The target is a bacterial YlxR family protein, with the sequence: MLERTCLACGRKTAKRELLRLSRTPEGVFVIDARQKLPGRGAYVCPTRACAELLQRKKGLHHGFRQQVPPEIYQRILDFVQETTMIGDNSAD

The starting binder is a nanobody, numbered sequentially along its chain: DVQLQASGGGSVQAGGSLRLSCVASQNIDDFLPMGWYRQVPGSQRERVALIWGSRIKYAGSVEGRFTISRDNAKNSIYLQMNNLKPEDSAVYYCRAFDNGAYWGQGTQVTVSS

Predicted complex (target, then binder):
Amino acid sequence: MLERTCLACGRKTAKRELLRLSRTPEGVFVIDARQKLPGRGAYVCPTRACAELLQRKKGLHHGFRQQVPPEIYQRILDFVQETTMIGDNSAD
Amino acid sequence: DVQLQASGGGSVQAGGSLRLSCVASQNIDDFLPMGWYRQVPGSQRERVALIWGSRIKYAGSVEGRFTISRDNAKNSIYLQMNNLKPEDSAVYYCRAFDNGAYWGQGTQVTVSS
């Protein structure tokens, strides 16, 4: 079982429990939910708390050691909110 | 990319049960977040149940009555719907989340009082 560390909260868990962000060889940052895209990856818990913390702390800037377009942080937040929130409940 | 086929809808009396199925075009596993949504005419689609890794979430209105499950060997997710109520009548859609969002065709569930 391969483990990875959440770039937001530091939790180690199986990589299948984490959302992968890929920097493609072309330098483009994308969400890689199936974990099959080439390139360097970074991982974050698929929760609103970790997506928000990642954005506030610029965790991808640190993880990829470069400036990261702010739009990828928003895409992560939107993706996590869409895949974890049900009804009028805003909690994870 | 990912094509989805939903089935299993139908008409039942209140208190009855139905099981919806959704087959994906590619091998699925715990990596692929998937779920069930429903829509009545004139309303937005509402989220009913989601499954991602060990995480399962239900809408409060269906908790305890509906069960989402995943069978990776059959590339499928299911929604077991028990104790159905007229309020559950809707078109049900399955959805997968990869680089974008993918929707299946809807399946009609009609619950008569």

Every structure and binding outcome here is an in silico prediction from a model, not a measurement.

What happens when the binder's CDR2 takes the mutation Leu50Trp? It is predicted to be harmful. Leu50 rests against the target's Thr83 and Thr84, whereas with tryptophan the model cannot settle on a placement for the binder. A likely reading is that the rigid indole is too bulky for a space that leucine fits.

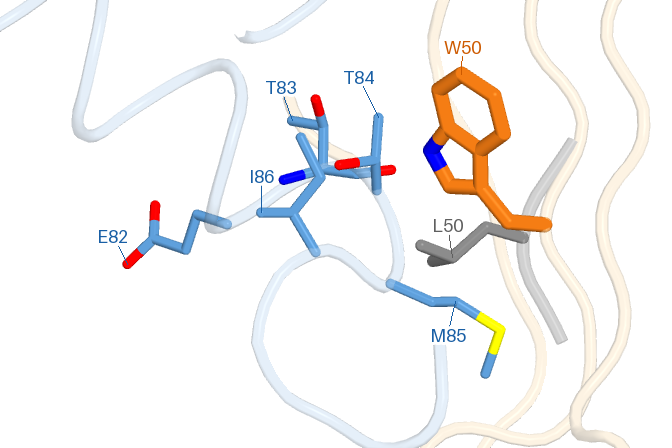
Leu50Trp beside target Thr83, Thr84 and Met85, with the old side chain gray, the new one orange and the target's residues blue. Dashes in these pictures mark polar contacts in a single prediction; the text goes by what most predictions agree on, which may be fewer bonds.

What about Leu50Tyr together with Pro33Phe in CDR1? The calculation strongly disfavors the pair. The binder's Pro33 lies against target Phe79, next to the threonines that Leu50 covers, and the variant has no reliable docked structure. Two aromatic rings may crowd this surface, though their effects cannot be separated.

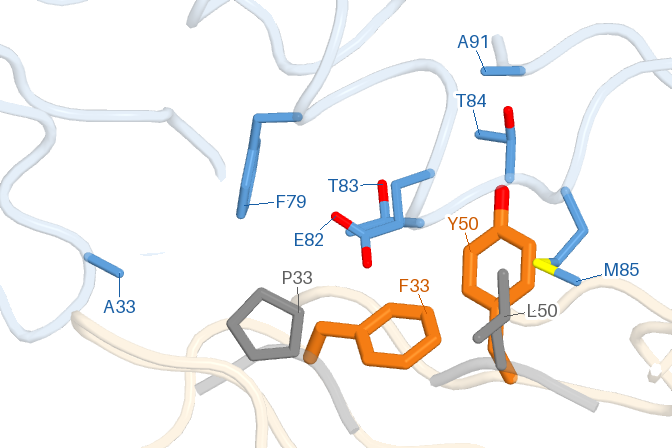
Leu50Tyr and Pro33Phe near target Phe79, Thr83 and Thr84.

How do two conservative mutations, Arg55Lys in CDR2 and Phe97Tyr in CDR3, fare? The variant is inferior by the score. The binder's Arg55 forms a salt bridge with target Glu17 and leans on Pro46, though it sits near the like charge of Arg11. The binder's Phe97 covers target Phe79, Glu82 and Thr83. The variant's placement is uncertain, and either the lost guanidinium or the added hydroxyl could be responsible.

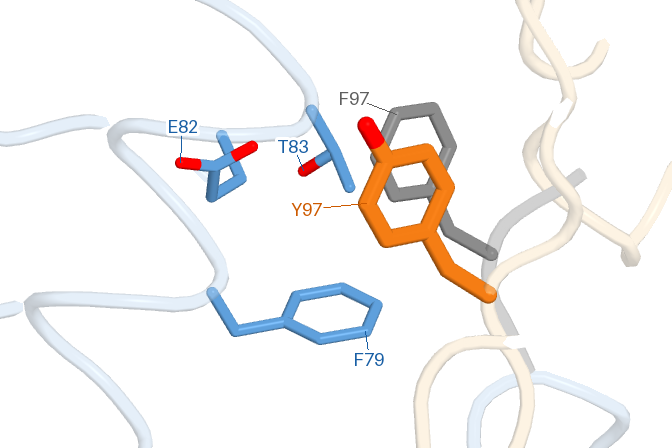
Phe97Tyr beside target Phe79, Glu82 and Thr83.

Does Asp30Trp in CDR1 make a difference? It is predicted to be harmless, but no help, so the parent sequence, the best design so far, stays. Asp30 touches target Arg16; tryptophan does too, and adds a hydrogen bond to its backbone. Elsewhere the binder's Trp52 gains contact with target Thr84, while its Phe31 leaves target Lys15 and its Ser54 loses a backbone hydrogen bond to target Glu17. The gains and losses may simply cancel.

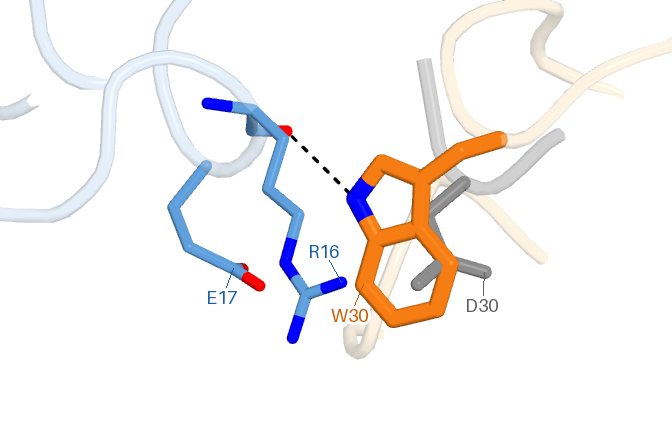
Asp30Trp beside target Arg16 and Glu17.

What comes of combining Lys57Gln in CDR2 with Phe97Ile? This variant is predicted to bind more tightly and becomes the parent sequence. Lys57 only grazes target Asp92, but glutamine lies against Met85 and hydrogen-bonds to the backbone of Thr83 and Met85. A neutral amide is well suited to exposed peptide groups. Ile97 covers the same target residues as phenylalanine did: Phe79, Glu82 and Thr83. The new bonds offer a plausible explanation, but neither mutation is tested alone.

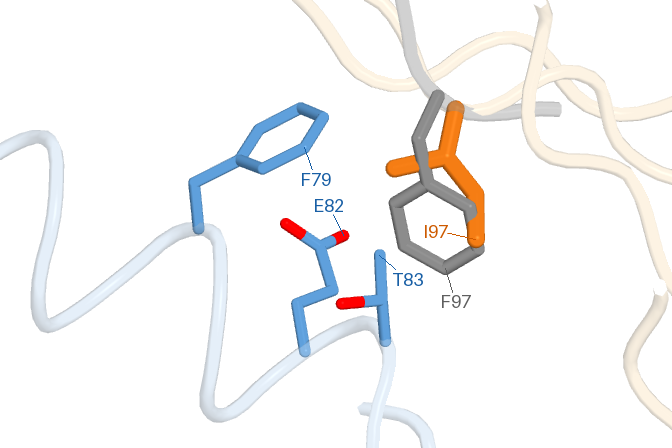
Phe97Ile against target Phe79, Glu82 and Thr83.

Now what of Leu32Ser in CDR1 with Asp98Met in CDR3? The pair is predicted to be very harmful. In the parent sequence, Leu32 hardly reaches target Ala33 and Arg34, while Asp98 makes a salt bridge with Arg34. The variant cannot be placed with confidence. Methionine has no charge to offer the arginine, which may matter, although serine could share the blame.

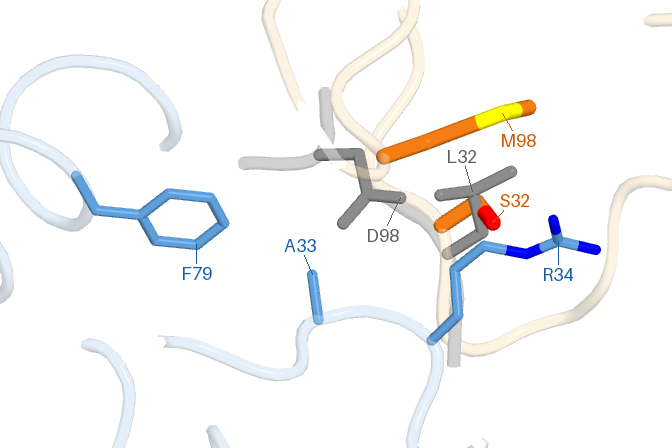
Asp98Met and Leu32Ser near target Ala33, Arg34 and Phe79.

How does Arg95Ile in CDR3 do on its own? The calculation disfavors it. The binder's Arg95 lies against target Glu82 and pairs with its charge, and with isoleucine no dependable complex emerges. A short hydrocarbon cannot form that salt bridge, so the position probably needs arginine's reach and positive charge.

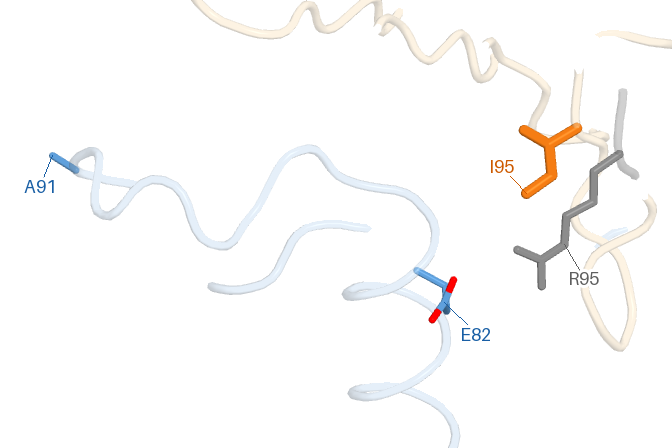
Arg95Ile near target Glu82 and Ala91.

Suppose the binder takes two small polar residues, through Leu50Asn and Arg95Ser? The result is far inferior by the score, with no trustworthy binding arrangement. Leu50 now covers target Met85 as well as Thr83 and Thr84, and asparagine is a poor match for their nonpolar groups. Serine cannot replace the salt bridge to target Glu82. Both losses may contribute.

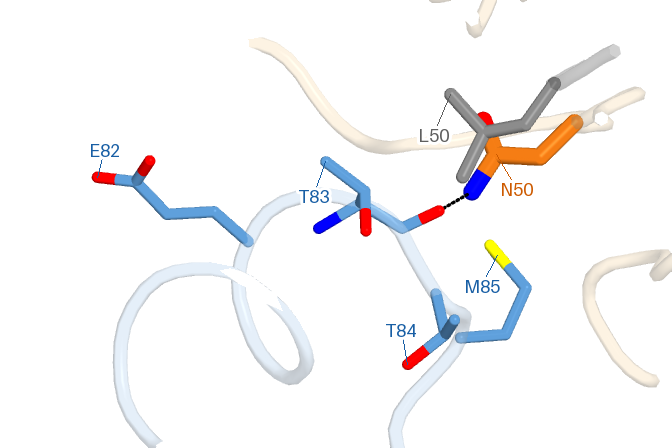
Leu50Asn beside target Thr83, Thr84 and Met85.

What if two side chains are trimmed, with Leu50Val and Arg55Gly? Binding is predicted to be much weaker, and the binder's position is again unresolved. Valine stays hydrophobic but may fall short of the target's Thr83 to Met85 stretch. Glycine removes the side chain that rests on target Pro46 and may loosen CDR2. This round cannot tell the two effects apart.

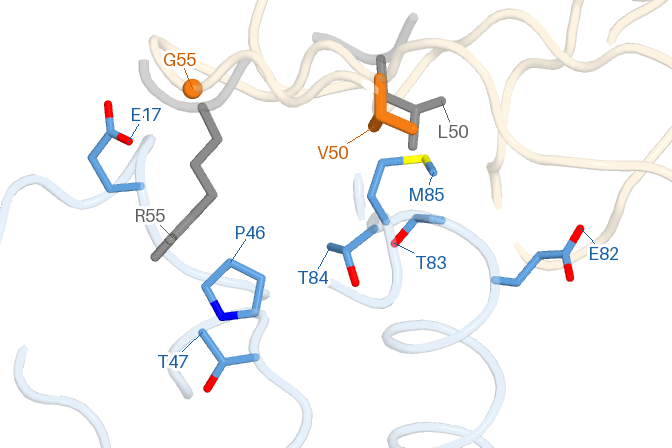
Leu50Val and Arg55Gly near target Pro46, Thr83, Thr84 and Met85.

How does Arg55Lys fare with another partner, Ala59Ile in CDR2? This pair is disfavored by the calculation. Lysine gives up arginine's contact with target Pro46 and only brushes Thr83 and Thr84. Binder position 59 just grazes target Met85 with either residue. The binder's Phe31 also loses contact with target Lys15, and its Asp98 no longer packs against target Arg34. Keeping the charge at 55 may not be enough, though lysine is never tested alone.

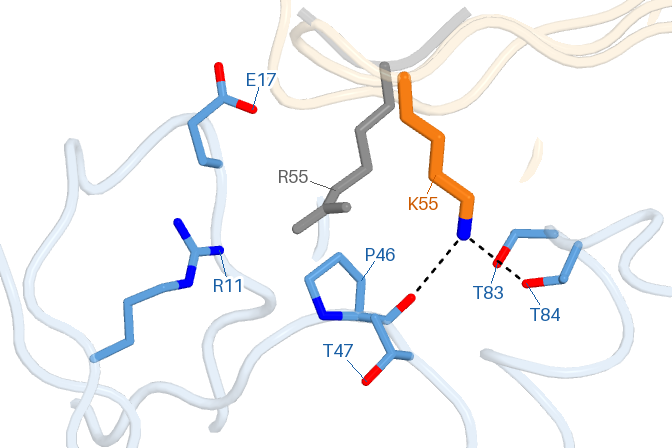
Arg55Lys near target Glu17, Pro46, Thr83 and Thr84.

And Pro33Ile with Asp98Met? The combination is predicted to bind far more weakly. The binder's Pro33 sits on target Phe79 and Thr83, and its Asp98 pairs with target Arg34; the variant yields no credible placement. Isoleucine lacks proline's backbone-constraining ring and methionine lacks the charge, so either could unsettle these neighboring contacts.

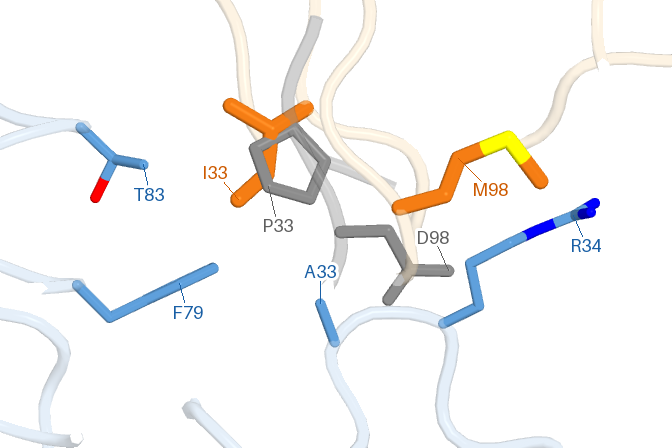
Pro33Ile and Asp98Met near target Arg34, Phe79 and Thr83.

What does removing one side chain, with Leu32Gly, do? It is strongly favored by the calculation and is carried into the parent sequence. Leucine only skims target Ala33 and Arg34, and glycine only skims Ala33. The binder even loses Leu50's contact with target Thr84, Arg95's packing on target Glu82 and Asp98's salt bridge to target Arg34. The contacts do not explain the gain. Perhaps glycine lets CDR1 adopt a backbone shape that is awkward for residues with side chains.

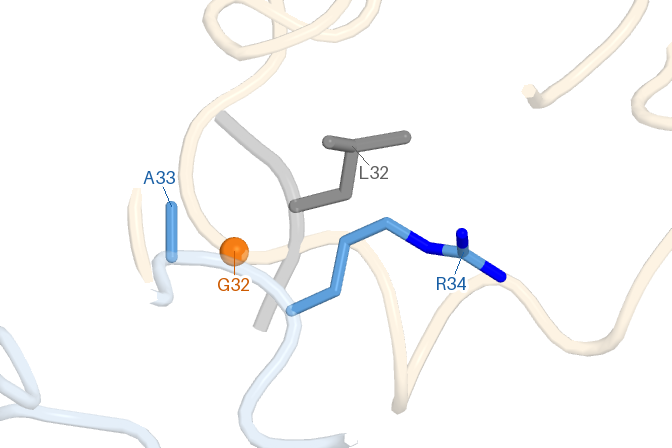
Leu32Gly beside target Ala33 and Arg34.

What follows from Asp30Val and Phe31Arg in the same loop? Together they are predicted to be helpful, and both join the parent sequence. Binder position 30 has no lasting target contact before or after. Phe31 has only glancing contact with target Ala33 and Arg34, whereas Arg31 lies against target Arg16 despite their like charges. The binder's Asp29 and Pro33 gain backbone hydrogen bonds to target Arg34, and Pro33 also meets target Ala33, while framework Arg47 loses its bond to the backbone of target Glu82. A better-seated CDR1 may be the reason, with the credit undivided between the mutations.

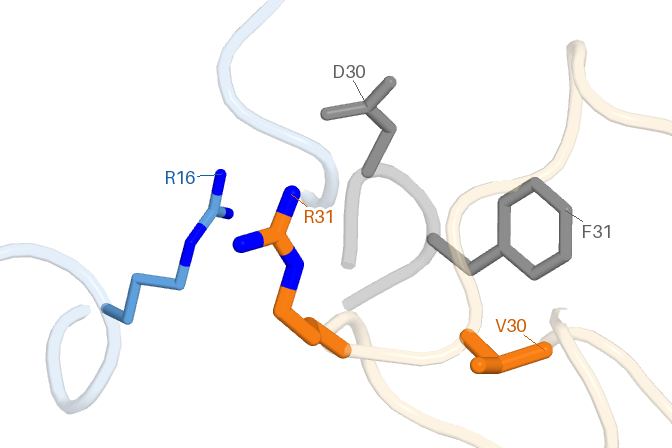
Phe31Arg and Asp30Val near target Arg16, with the old binder laid onto the new pose.

Does Ala59Val matter? The calculation is essentially indifferent, and the parent sequence keeps alanine. Alanine lightly touches target Met85 and Asn89, and valine lightly touches only Met85. Like isoleucine earlier, it gains no real contact, suggesting that this position lies at the rim.

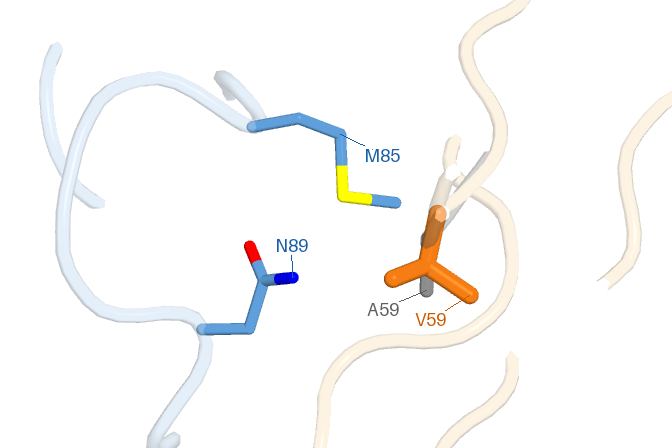
Ala59Val near target Met85 and Asn89.

How does an aromatic ring do in CDR3, with Arg95Tyr? It is inferior by the score. Arginine now forms salt bridges with both target Glu82 and Asp92, while tyrosine holds no consistent contact. The binder shifts, and despite some new contacts elsewhere, its Pro33 comes away from target Phe79 and Thr83. Taken with isoleucine and serine, this suggests that the acidic patch needs a positive partner.

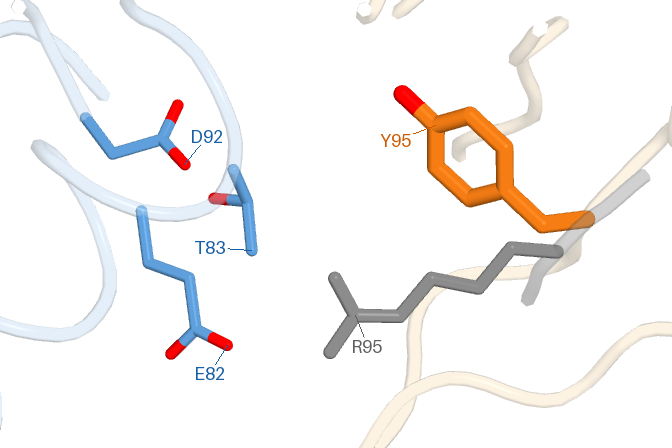
Arg95Tyr near target Glu82, Thr83 and Asp92.

What about Arg55His with Ile97Leu? The calculation heavily disfavors them. His55 trades contact with target Pro46 for a hydrogen bond to Glu17. Leu97 keeps isoleucine's backbone hydrogen bond to target Arg34 and its packing on Phe79 and Thr83, and adds Glu82. The binder's Pro33 loses target Thr83, and its Arg47 swaps a bond to the backbone of target Thr84 for one to Glu82. These modest exchanges do not clearly account for so large a drop.

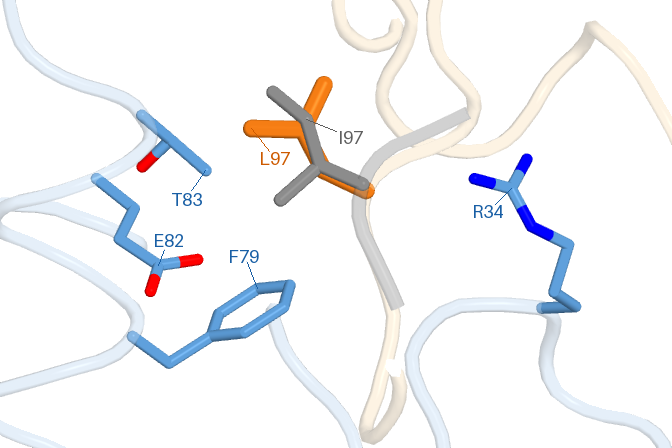
Ile97Leu beside target Arg34, Phe79, Glu82 and Thr83.

Where do Asp29Gln in CDR1 and Gly53Trp in CDR2 lead? They lead to much weaker predicted binding. Gln29 keeps the backbone bond to target Arg34 and gains a hydrogen bond to Lys36, but forfeits aspartate's salt bridge with Arg16. Gly53 scarcely meets target Arg16 and Glu17, while tryptophan presses on Arg16, Arg34 and Gln35. The binder's Pro33 loses its bond to target Arg34, and its Arg31 nears the like charge of target Lys36. The added contacts may come at the cost of a well-seated CDR1.

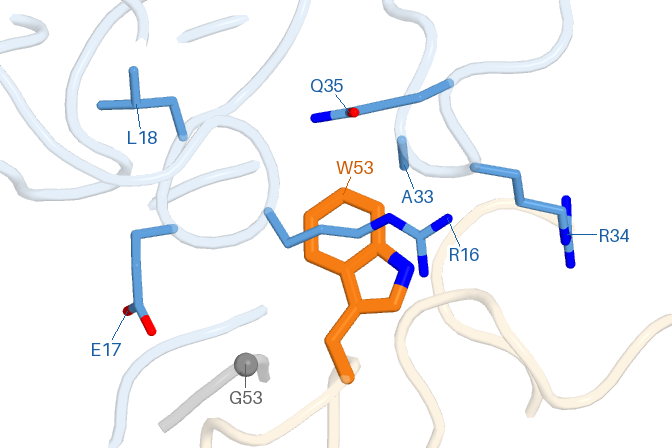
Gly53Trp beside target Arg16, Arg34 and Gln35.

What happens when CDR3 turns more polar, with Ala96Asp and Ile97Asn? The variant is markedly inferior by the score. Asp96 makes a salt bridge with target Arg34, which alanine hardly touched. Asn97, however, loses the backbone bond to that arginine and only brushes target Phe79, Glu82 and Thr83. The binder's Pro33 and Gln57 also lose hydrogen bonds, to target Arg34 and Thr83 respectively. The new ion pair plausibly cannot make up for lost nonpolar packing and backbone bonds.

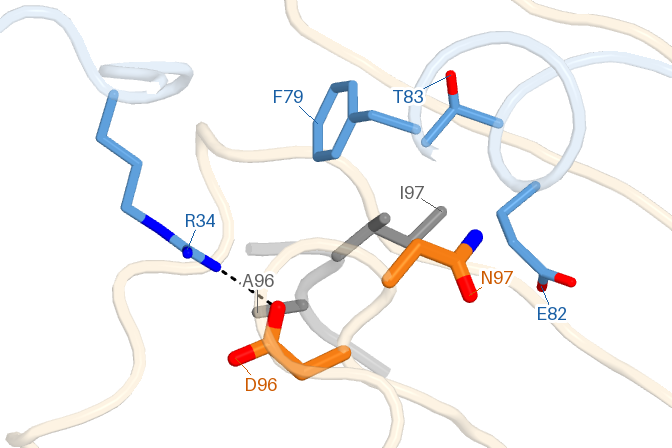
Ile97Asn and Ala96Asp near target Arg34, Phe79, Glu82 and Thr83.

How do Pro33Leu and Arg55Tyr fare together? They are predicted to be severely harmful. The binder's Pro33 nestles against target Ala33, Phe79 and Thr83 and hydrogen-bonds through its backbone to Arg34, while its Arg55 rests on target Pro46. The variant has no convincing docked arrangement. As with phenylalanine and isoleucine, leucine may fit less well than proline's compact ring, but each comes with a second mutation.

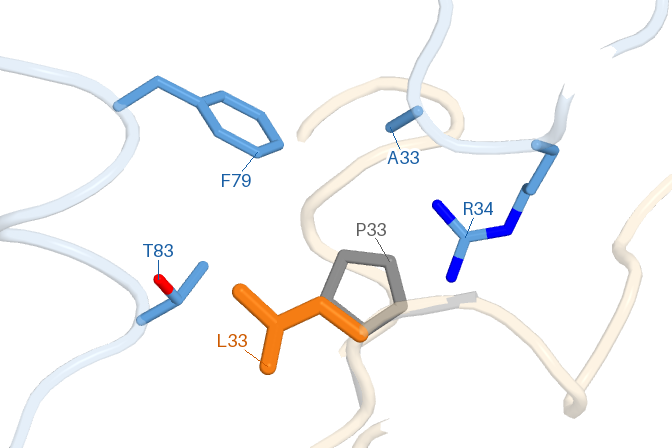
Pro33Leu near target Ala33, Arg34, Phe79 and Thr83, with the variant laid onto the earlier design's pose.

The best design overall carries Asp30Val, Phe31Arg, Leu32Gly, Lys57Gln and Phe97Ile. It is predicted to bind far more tightly than the starting nanobody, with a confidently modelled interface.

Its sequence is: DVQLQASGGGSVQAGGSLRLSCVASQNIDVRGPMGWYRQVPGSQRERVALIWGSRIQYAGSVEGRFTISRDNAKNSIYLQMNNLKPEDSAVYYCRAIDNGAYWGQGTQVTVSS

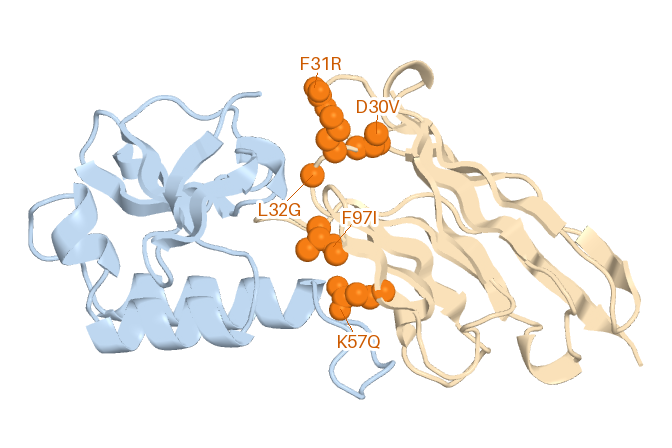
The whole final complex, with the target pale blue, the binder pale orange and the side chains that differ from the start as orange spheres.

So what does this target want from a binder? The predictions favor close nonpolar packing over the end of its helix at Phe79 and Thr83, continuing to Met85. The binder supplies this with Pro33, Leu50, Ile97 and Trp52, which also reaches target Leu19 and Pro46. Around that core, the binder's Gln57 and Arg47 hydrogen-bond to the target's backbone between Gln81 and Met85, and its Ser54 bonds to target Glu17.

The predictions also favor a long positive side chain at binder position 95, facing target Glu82 and Asp92. In the final model, the binder's Asp29 and Asp98 pair with target Arg16 and Arg34, and the backbones of its residues 29, 33 and 97 also hold Arg34. Glycine at binder position 32 gives the clearest single gain, while positions 30 and 59 appear tolerant.

The calculation disfavors tryptophan at binder position 50 and uncharged residues at 95. On the weaker evidence of paired mutations, it also argues against other substitutions at 50, replacing Pro33 or Arg55, removing the charge of Asp29 or Asp98, adding bulk at 53 and putting a polar side chain at 97.